The binder covers one face of a β-sheet in elongation factor P from Sphingomonadaceae, together with neighbouring loops and a glycine-rich stretch near the N-terminus. This surface mixes hydrophobic side chains with serines, threonines and a few charges. The binder is a 124-residue nanobody, numbered sequentially along its chain and not by an antibody scheme. Nothing here comes from a binding experiment: every structure and outcome is computed.

Target sequence: MLLALSLAAAAPPAFAVPGGEIGTLPTGRYQCERQDDATGLVSIRIPEGDFRVRASSSYAAEGKRGSYLLTGDHMVMTSGPFEGRAFRRASYGSLREIGSSGEPGKVRCVLGMRVMP

Starting binder: QVQLQESGGGLVQAGGSLRLSCAASGRISSTFAMGWFRQAPGKEREFVATVFRSGGLTVYADFVKGRFTLSRDNAKNMVYLQMNSLKPEDTAVYYCGAIDVDTGSFANLEDYYWGQGTQVTVSS

Folding the sequences together gives this model.
């Protein structure tokens, strides 16, 4: 008996986000790091994960732009080079990356410079 | 300029279905997102679902929980919201909105182009 592996047609990506009021993140450069389990006290910079939040619900990374949607403390990159990355805001200017079910990951991205308009 | 017109609202019993349509005209670039908001009496307008004209993620508010499906027809400049398993708390005026995310903020309702709204009423 032959098992045929069918390729499902790709559906557009979809995300569920918390309901509620849509907000904006503080503008500026967010610098990302991962905690190294070897000591528990050492963070490892991940510069390739860095992004800059712009004033219009957008971010810049890798020389390109994308959009983000913040509802409550849940943020998802909705387009651009980091499309699909999701975060929970821990505090002003501090984001913890989360998985698709909301599980917290090891990456934190922190606003490193206040940007005044 | 962008103009939006909703249709498909009405009165339906709980558990029923409705399909909302939004026809867009005017200049809509690839950086536009289009979608649906709703506003119940005495409440602020709340996000329901959004989709980008090109690429991007389709995003739903959590209260949708698989009951609503957003789709688009770029050739006709149409966006649709299929609403199934409707509940009385879904009663609201539903607004189609469009925004250029390159220049506007999702958080600023004045940055959107809005339709006139279509009433959805779900009776128990």
């Amino acid at each position: 008996m032959l098992l045929a592996l069918s390729l499902a047609a790709a559906a557009p990506p979809a995300f569920a986000v918390p309901g509620g009021e849509i907000g904006t993140l503080p503008t500026g450069r967010y610098q990302c790091e991962r905690q190294d389990d070897a000591t528990g006290l050492v963070s490892i910079r991940i510069p390739e994960g860095d992004f800059r939040v712009r004033a219009s619900s957008s971010y810049a990374a890798e020389g390109k732009r994308g959009s983000y949607l913040l509802t409550g403390d849940h943020m998802v990159m909705t387009s651009g080079p980091f499309e699909g990355r999701a975060f929970r805001r821990a505090s002003y200017g501090s984001l913890r990356e989360i998985g698709s079910s909301g599980e917290p990951g090891k990456v934190r991205c922190v606003l490193g410079m206040r940007v005044m308009p | 300029q962008v103009q939006l017109q909703e249709s498909g609202g009405g009165l339906v019993q709980a558990g029923g279905s409705l399909r909302l349509s939004c026809a867009a005209s005017g200049r809509i670039s690839s950086t536009f997102a289009m979608g649906w908001f709703r506003q119940a009496p005495g409440k602020e307008r709340e996000f329901v679902a959004t989709v980008f004209r090109s690429g991007g993620l389709t995003v739903y508010a959590d209260f949708v929980k698989g009951r609503f499906t957003l789709s688009r027809d770029n050739a006709k400049n149409m966006v649709y919201l299929q609403m199934n398993s409707l509940k009385p708390e879904d009663t609201a005026v539903y607004y189609c909105g469009a925004i250029d995310v390159d220049t506007g903020s999702f958080a600023n309702l004045e940055d959107y182009y809005w339709g006139q709204g279509t009433q959805v009423t779900v009776s128990s």

Each trial makes one or more replacements in the parent, meaning the best design so far, and is compared with it.

Trial 1 combines G56F in CDR2 with D102E and A107Y in CDR3. Binder Gly56 and Asp102 graze target Glu83 and Arg65, respectively, while Ala107 rests on target Ile22 and Gly23. Predicted binding is greatly reduced, and the parent stays. No reliable pose emerges. Two small residues become aromatic, so crowding is plausible, but no single replacement can be blamed.

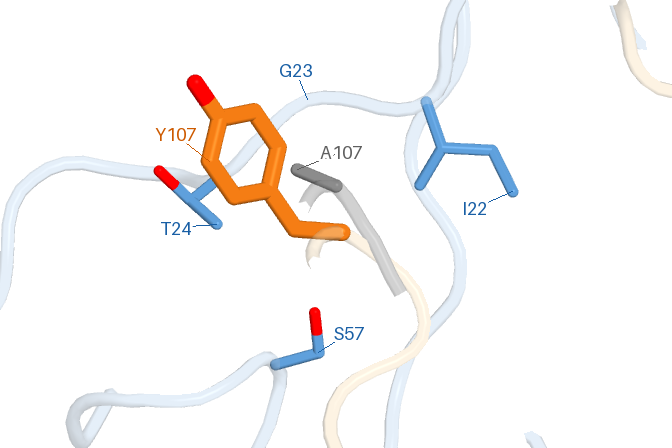
A107Y beside target Ile22, Gly23, Thr24 and Ser57, with the old side chain gray, the new one orange and target residues blue. In every panel, a dashed line is a polar contact in that particular model; the description keeps to bonds found in a majority of the models.

Trial 2 makes F52I in CDR2, where the phenylalanine lies against target Thr78. The variant is superior by the score and becomes the parent. Isoleucine keeps that contact, but the pose shifts. Framework Glu46 and Phe47 reach target Gly20, the latter through a backbone hydrogen bond, and Phe47 also meets Thr71. Some packing on target Pro13, Phe15 and Val17 is lost. The smaller side chain probably lets the binder settle differently on the sheet.

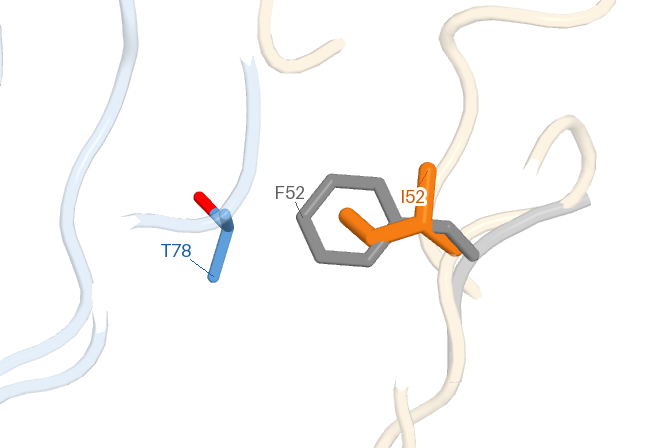
F52I near target Thr78, with the old binder laid onto the new pose.

Trial 3 shortens the same residue, which still packs on target Thr78, with I52V. Predicted binding is essentially unchanged, so isoleucine is retained. Valine only brushes Thr78, and binder Leu57 loses its contact there too. Tight packing at this spot seems to matter less than avoiding bulk.

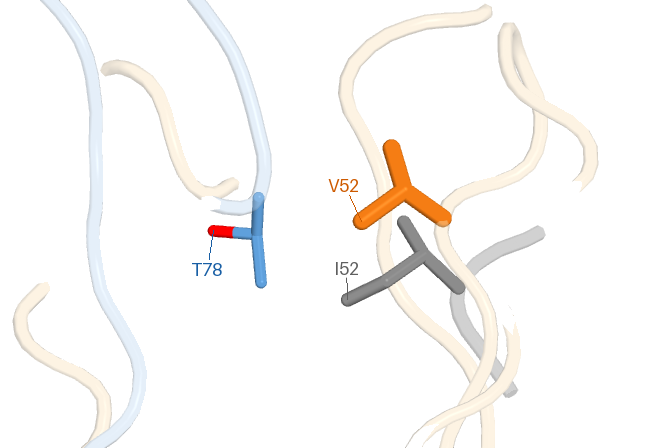
I52V near target Thr78.

Trial 4 brings together I52F, G55S and V101A. Ile52 contacts target Thr78, and Gly55 in CDR2 skims Glu83. Val101 in CDR3 lies on target Ser67 and makes a backbone hydrogen bond to Arg65. Computed binding goes down, and the parent is kept. Ser55 hydrogen-bonds to Glu83 and Phe52 meets Thr78, but Ala101 has no stable contact. Binder Ser105 also loses its bond to target Ser57, and Phe106 leaves Thr78. A loosened CDR3 may explain the decline, though the three effects cannot be separated.

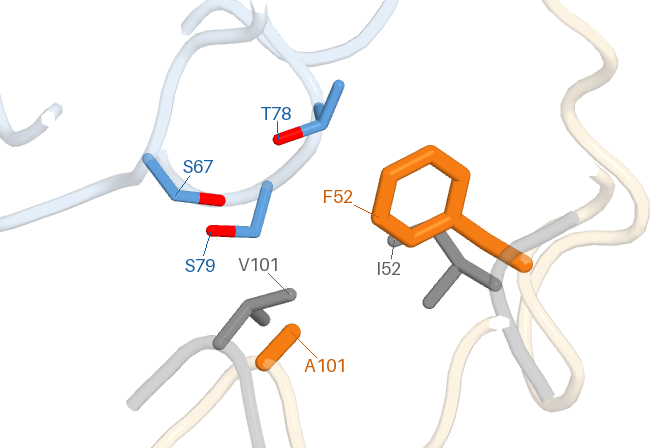
V101A and I52F with target Ser67, Thr78 and Ser79.

Trial 5 alters CDR3 with D102Q, F106I and L109F. Asp102 forms a salt bridge with target Arg65, Phe106 sits on target Tyr68, Leu69 and Thr78, and Leu109 has no lasting contact. The result is a much poorer predicted binder and is dropped. It cannot be placed on the target with confidence. Removing a charge pair and an aromatic contact together could account for this.

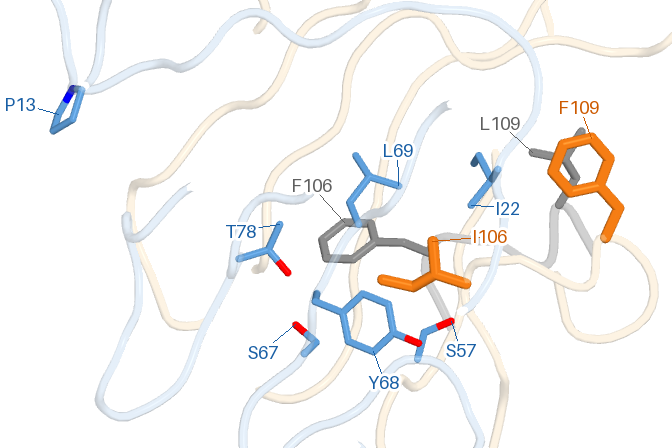
F106I and L109F with nearby target residues, including Tyr68, Leu69 and Thr78.

Trial 6 tests V101D, at the valine that touches target Ser67 and bonds to Arg65 through its backbone. The replacement is predicted to be harmful and is not kept. Aspartate hydrogen-bonds to target Ser67 and Thr78, while binder Leu57 comes away from Thr78. The new bonds may not repay the cost of stripping water from a carboxylate.

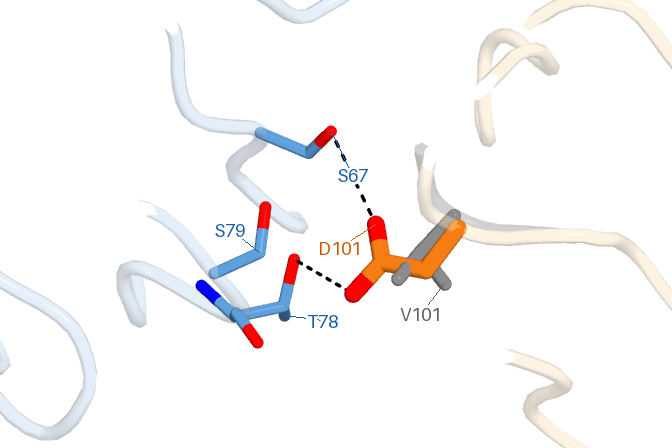
V101D with target Ser67, Thr78 and Ser79, the old binder laid onto the new pose.

In trial 7, D102W replaces the aspartate paired with target Arg65. The design is inferior by the score, leaving the parent in place. Tryptophan lies against Arg65 and bonds to it through the backbone, but the salt bridge is gone, as is the backbone bond from binder Val101. An aromatic ring appears to be a poor substitute for these polar interactions.

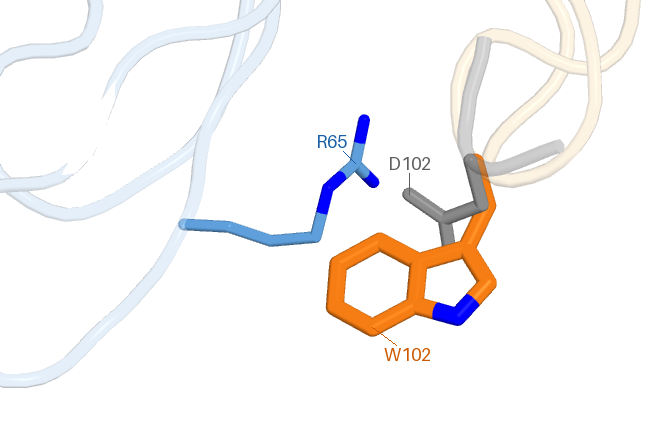
D102W beside target Arg65.

Trial 8 makes F106I alone, replacing the ring that spans target Tyr68, Leu69 and Thr78. Computed binding goes down sharply, and phenylalanine stays. Isoleucine packs on target Ile22 instead. The pose moves, undoing the framework contacts with target Gly20 and Thr71 and bringing binder Glu44 near the like-charged target Glu21. A new salt bridge from binder Arg53 to target Glu83 does not compensate. The broad, flat ring probably anchors CDR3 on the sheet in a way a branched chain cannot.

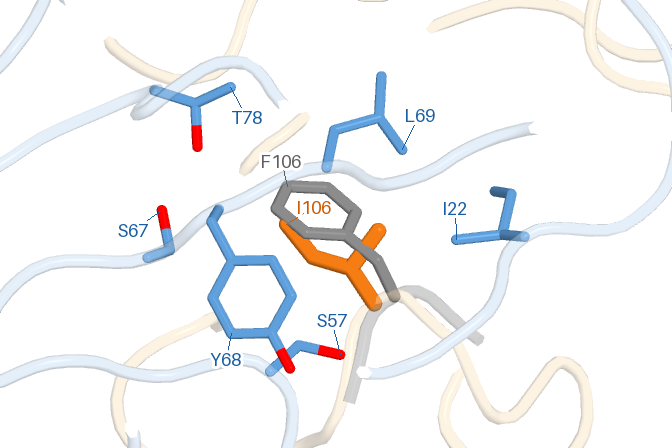
F106I with target residues including Ile22, Tyr68, Leu69 and Thr78, the old binder laid onto the new pose.

Trial 9 introduces S29T and F32M in CDR1 and S54R in CDR2. None of the old residues has a persistent target contact. Predicted binding is improved, and all three replacements are carried forward. Thr29 and Met32 remain off the interface, Arg54 lightly touches target Ser79 and Glu83, and binder Val101 stops packing on Ser67. Attraction between Arg54 and Glu83 is conceivable, but the contacts do not explain the gain.

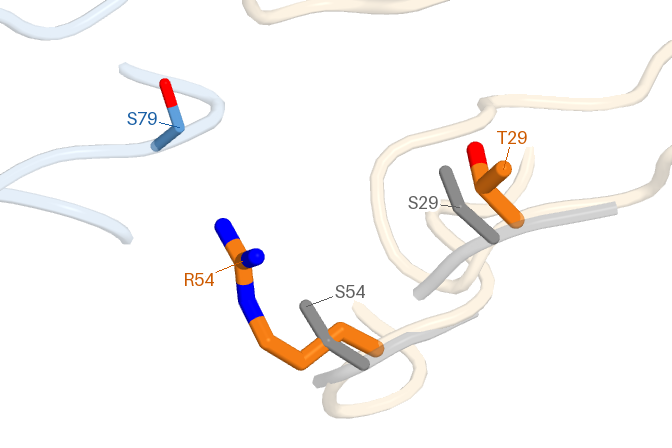
S54R and S29T, shown with target Ser79.

Trial 10 makes G104D in CDR3, where the glycine grazes target Ser56. This gives a poorer predicted binder, so the parent stands. Aspartate makes only faint contact with target Ser56 and Arg65, and binder Val101 gains packing on Ser79. The contacts offer no clear cause, although the loop may need the backbone freedom of glycine.

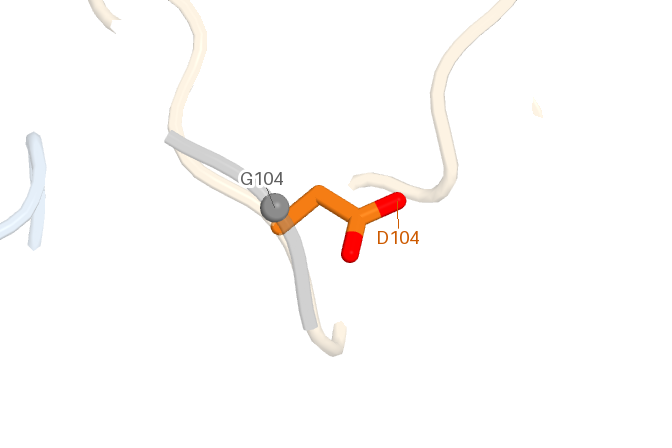
G104D, with no target residue close enough to be drawn.

Trial 11 combines R54H, V59Y and A107V. Arg54 skims target Ser79 and Glu83, Val59 in CDR2 lies on Leu69 and Val76, and Ala107 brushes target Ile22, Gly23, Thr24 and Ser57. The set is predicted to be very harmful and is discarded. His54 packs on Glu83 and Val107 on Ile22, Gly23 and Thr24, but Tyr59 keeps only Val76. Binder Ser105 loses its hydrogen bond to target Ser57. Larger residues at 59 and 107 may fit poorly, though neither is tested alone.

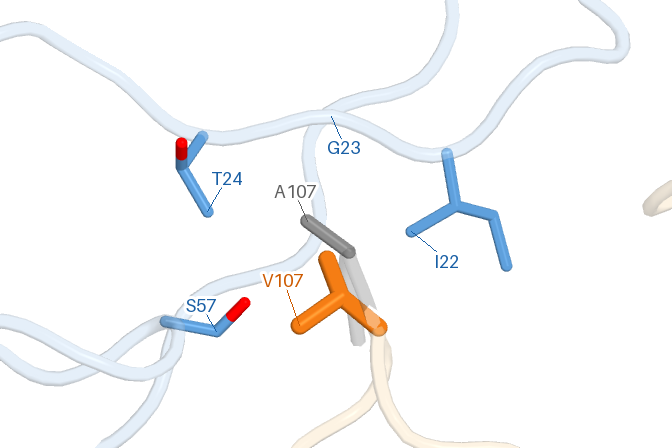
A107V beside target Ile22, Gly23, Thr24 and Ser57.

Trial 12 makes L57Q, G104T and F106M. Binder Leu57 rests on target Val76, Thr78 and Gly84, Gly104 is just in reach of target Ser56, and Phe106 covers Tyr68, Leu69 and Thr78. The variant is far inferior by the score and is set aside. In a shifted pose, Gln57 makes only glancing contacts, Thr104 has no steady one, and Met106 retains only Thr78. Binder Val59 leaves target Leu69, and framework Phe37 leaves Ile22. Weakened hydrophobic packing probably outweighs the gains around target Glu83.

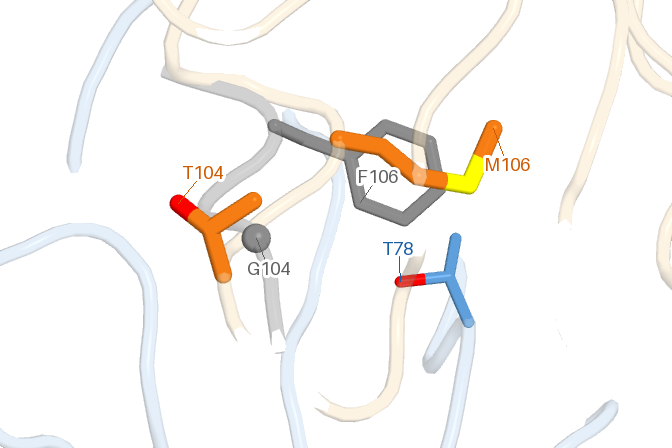
F106M and G104T with target Thr78, the old binder laid onto the new pose.

Trial 13 joins R54L, L57I and D102P. Arg54 has light contact with target Ser79 and Glu83, Leu57 packs on Val76, Thr78 and Gly84, and Asp102 now only grazes Arg65 and Ser79. Predicted binding is reduced, and the parent remains. Leu54 has no stable partner, Pro102 makes a backbone bond to target Ser56, and Ile57 meets target Pro13, Phe15, Thr78 and Glu83. The framework lets go of target Gly20 and Thr71. This shift resembles a return to the starting pose, which may explain the loss.

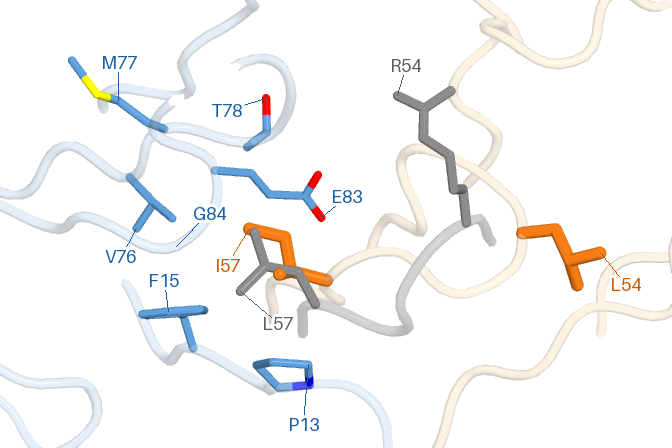
L57I and R54L with target residues including Pro13, Phe15, Thr78 and Glu83.

Trial 14 consists of L57H, F106L and, in CDR3, Y112W. Leu57 covers target Val76, Thr78 and Gly84, Phe106 covers Tyr68, Leu69 and Thr78, and Tyr112 skims Ile22. Computed binding goes down steeply, and none is adopted. The pose changes, with His57 hydrogen-bonding to target Glu83, Leu106 holding only Leu69, and Trp112 still marginal. The result fits a need for the ring at 106, although the other replacements may contribute.

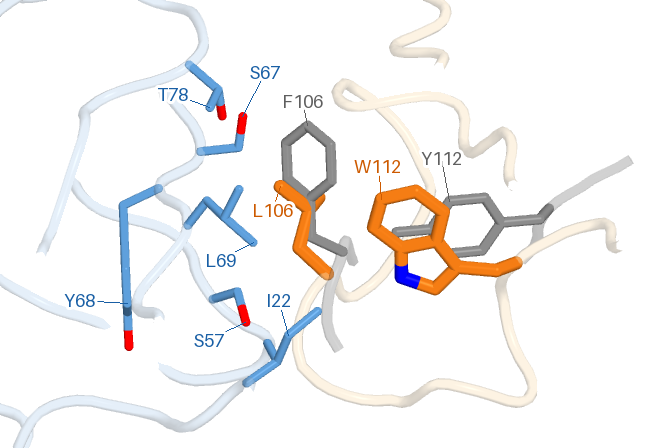
F106L and Y112W with target residues including Ile22, Tyr68, Leu69 and Thr78.

Trial 15 applies I52F by itself to the residue lying against target Thr78. Predicted binding is strongly reduced, so isoleucine is kept. Phenylalanine still meets Thr78, and framework Phe63 loses contact with target Val17. These small differences hardly explain so large a drop, but its direction agrees with trial 2 and suggests that the ring is too bulky here.

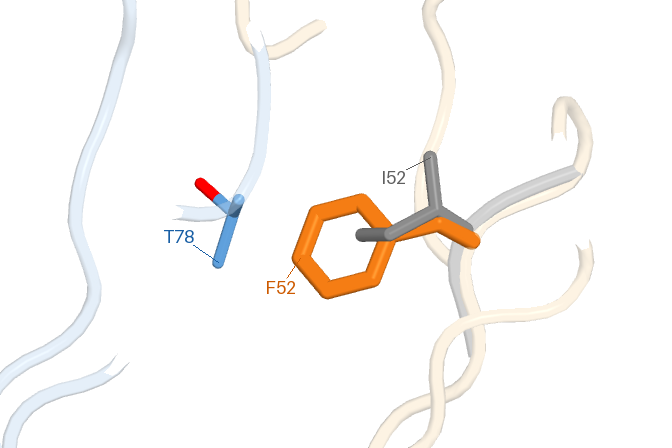
I52F near target Thr78.

Trial 16 tests V101Q, where valine now sits loosely near target Arg65, Ser67 and Ser79. The replacement is predicted to be harmless but brings no gain, and valine stays. Glutamine packs on and hydrogen-bonds to target Ser67 and Thr78. Aspartate bonded to the same partners in an earlier parent and fared worse, which points to its charge or shorter reach as the problem.

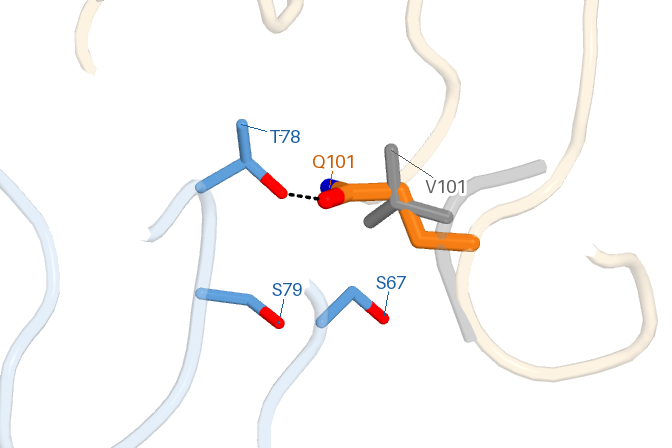
V101Q with target Ser67, Thr78 and Ser79.

Trial 17 makes G55S alone, at a glycine with no consistent target contact in this parent. Computed binding goes up, and the variant becomes the parent. The serine hydroxyl can donate a hydrogen bond, and one forms with target Glu83 while other contacts are preserved. This probably explains the gain and suggests that the decline in trial 4 came from the accompanying replacements.

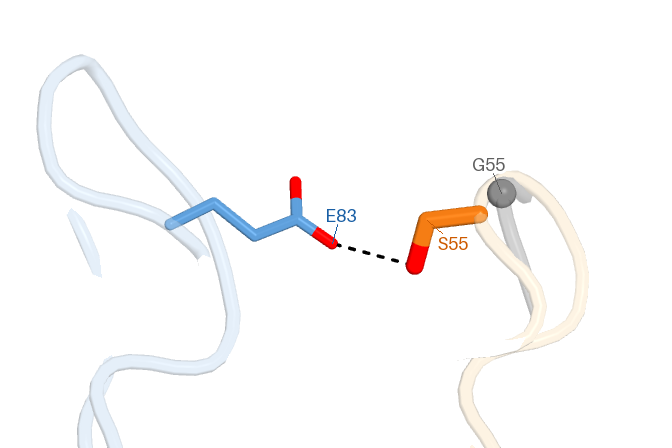
G55S beside target Glu83.

Trial 18 combines G104S, F106I and A107M. Gly104 brushes target Ser56 and Arg65, Phe106 lies across Tyr68, Leu69 and Thr78, and the Ala107 backbone bonds to target Ser57. The design is a far poorer predicted binder and is not retained. No dependable pose is found. F106I was very damaging by itself in trial 8 and could suffice here.

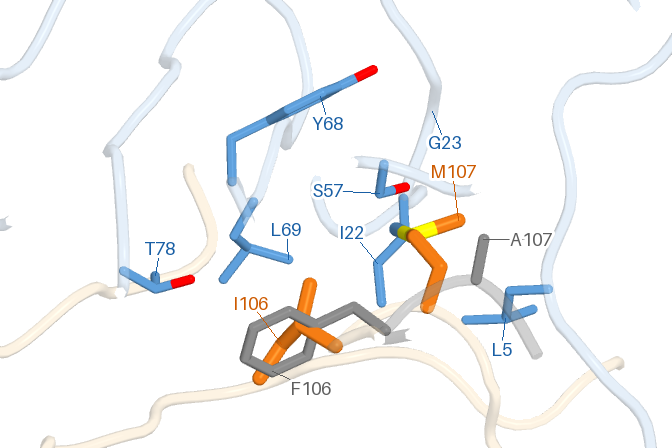
F106I and A107M with target residues including Ile22, Ser57, Tyr68, Leu69 and Thr78.

The best design is that of trial 17, which carries S29T, F32M, F52I, S54R and G55S. It is far superior to the start by the score, and its interface is predicted with confidence.

Best binder: QVQLQESGGGLVQAGGSLRLSCAASGRITSTMAMGWFRQAPGKEREFVATVIRRSGLTVYADFVKGRFTLSRDNAKNMVYLQMNSLKPEDTAVYYCGAIDVDTGSFANLEDYYWGQGTQVTVSS

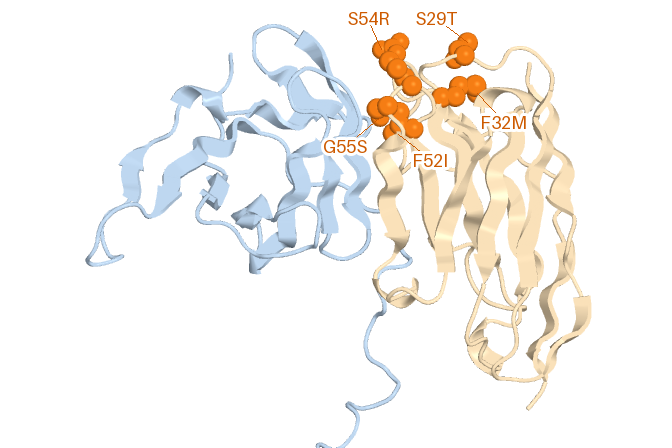
The whole final complex, with the target pale blue, the binder pale orange and side chains that differ from the start as orange spheres.

The predictions favor a hydrophobic centre on this target's sheet. Binder Phe106 covers target Tyr68, Leu69 and Thr78, and every design that replaces it fares much worse. Position 52 favors isoleucine or valine over phenylalanine beside Thr78. Binder Val59 lies on target Leu69 and Val76, and Leu57 on Glu83 and Gly84, though replacements at these two positions are tried only in combination. The favored pose also sets framework Phe37 and Phe47 against target Ile22, with Phe47 bonded to the Gly20 backbone.

Around that centre, the predictions favor small or polar residues. Binder Ser55 hydrogen-bonds to target Glu83, Ser105 and Ala107 to target Ser57, and the backbone at 101 and 102 to Arg65, while framework Asp62 pairs with target Arg88. Position 101 accepts valine or glutamine. The replacements to avoid are aspartate at 101 or 104, tryptophan at 102 and, less certainly, anything larger than alanine at 107. Added contacts alone do not promise better predicted binding, and they are best sought where they leave the existing packing intact.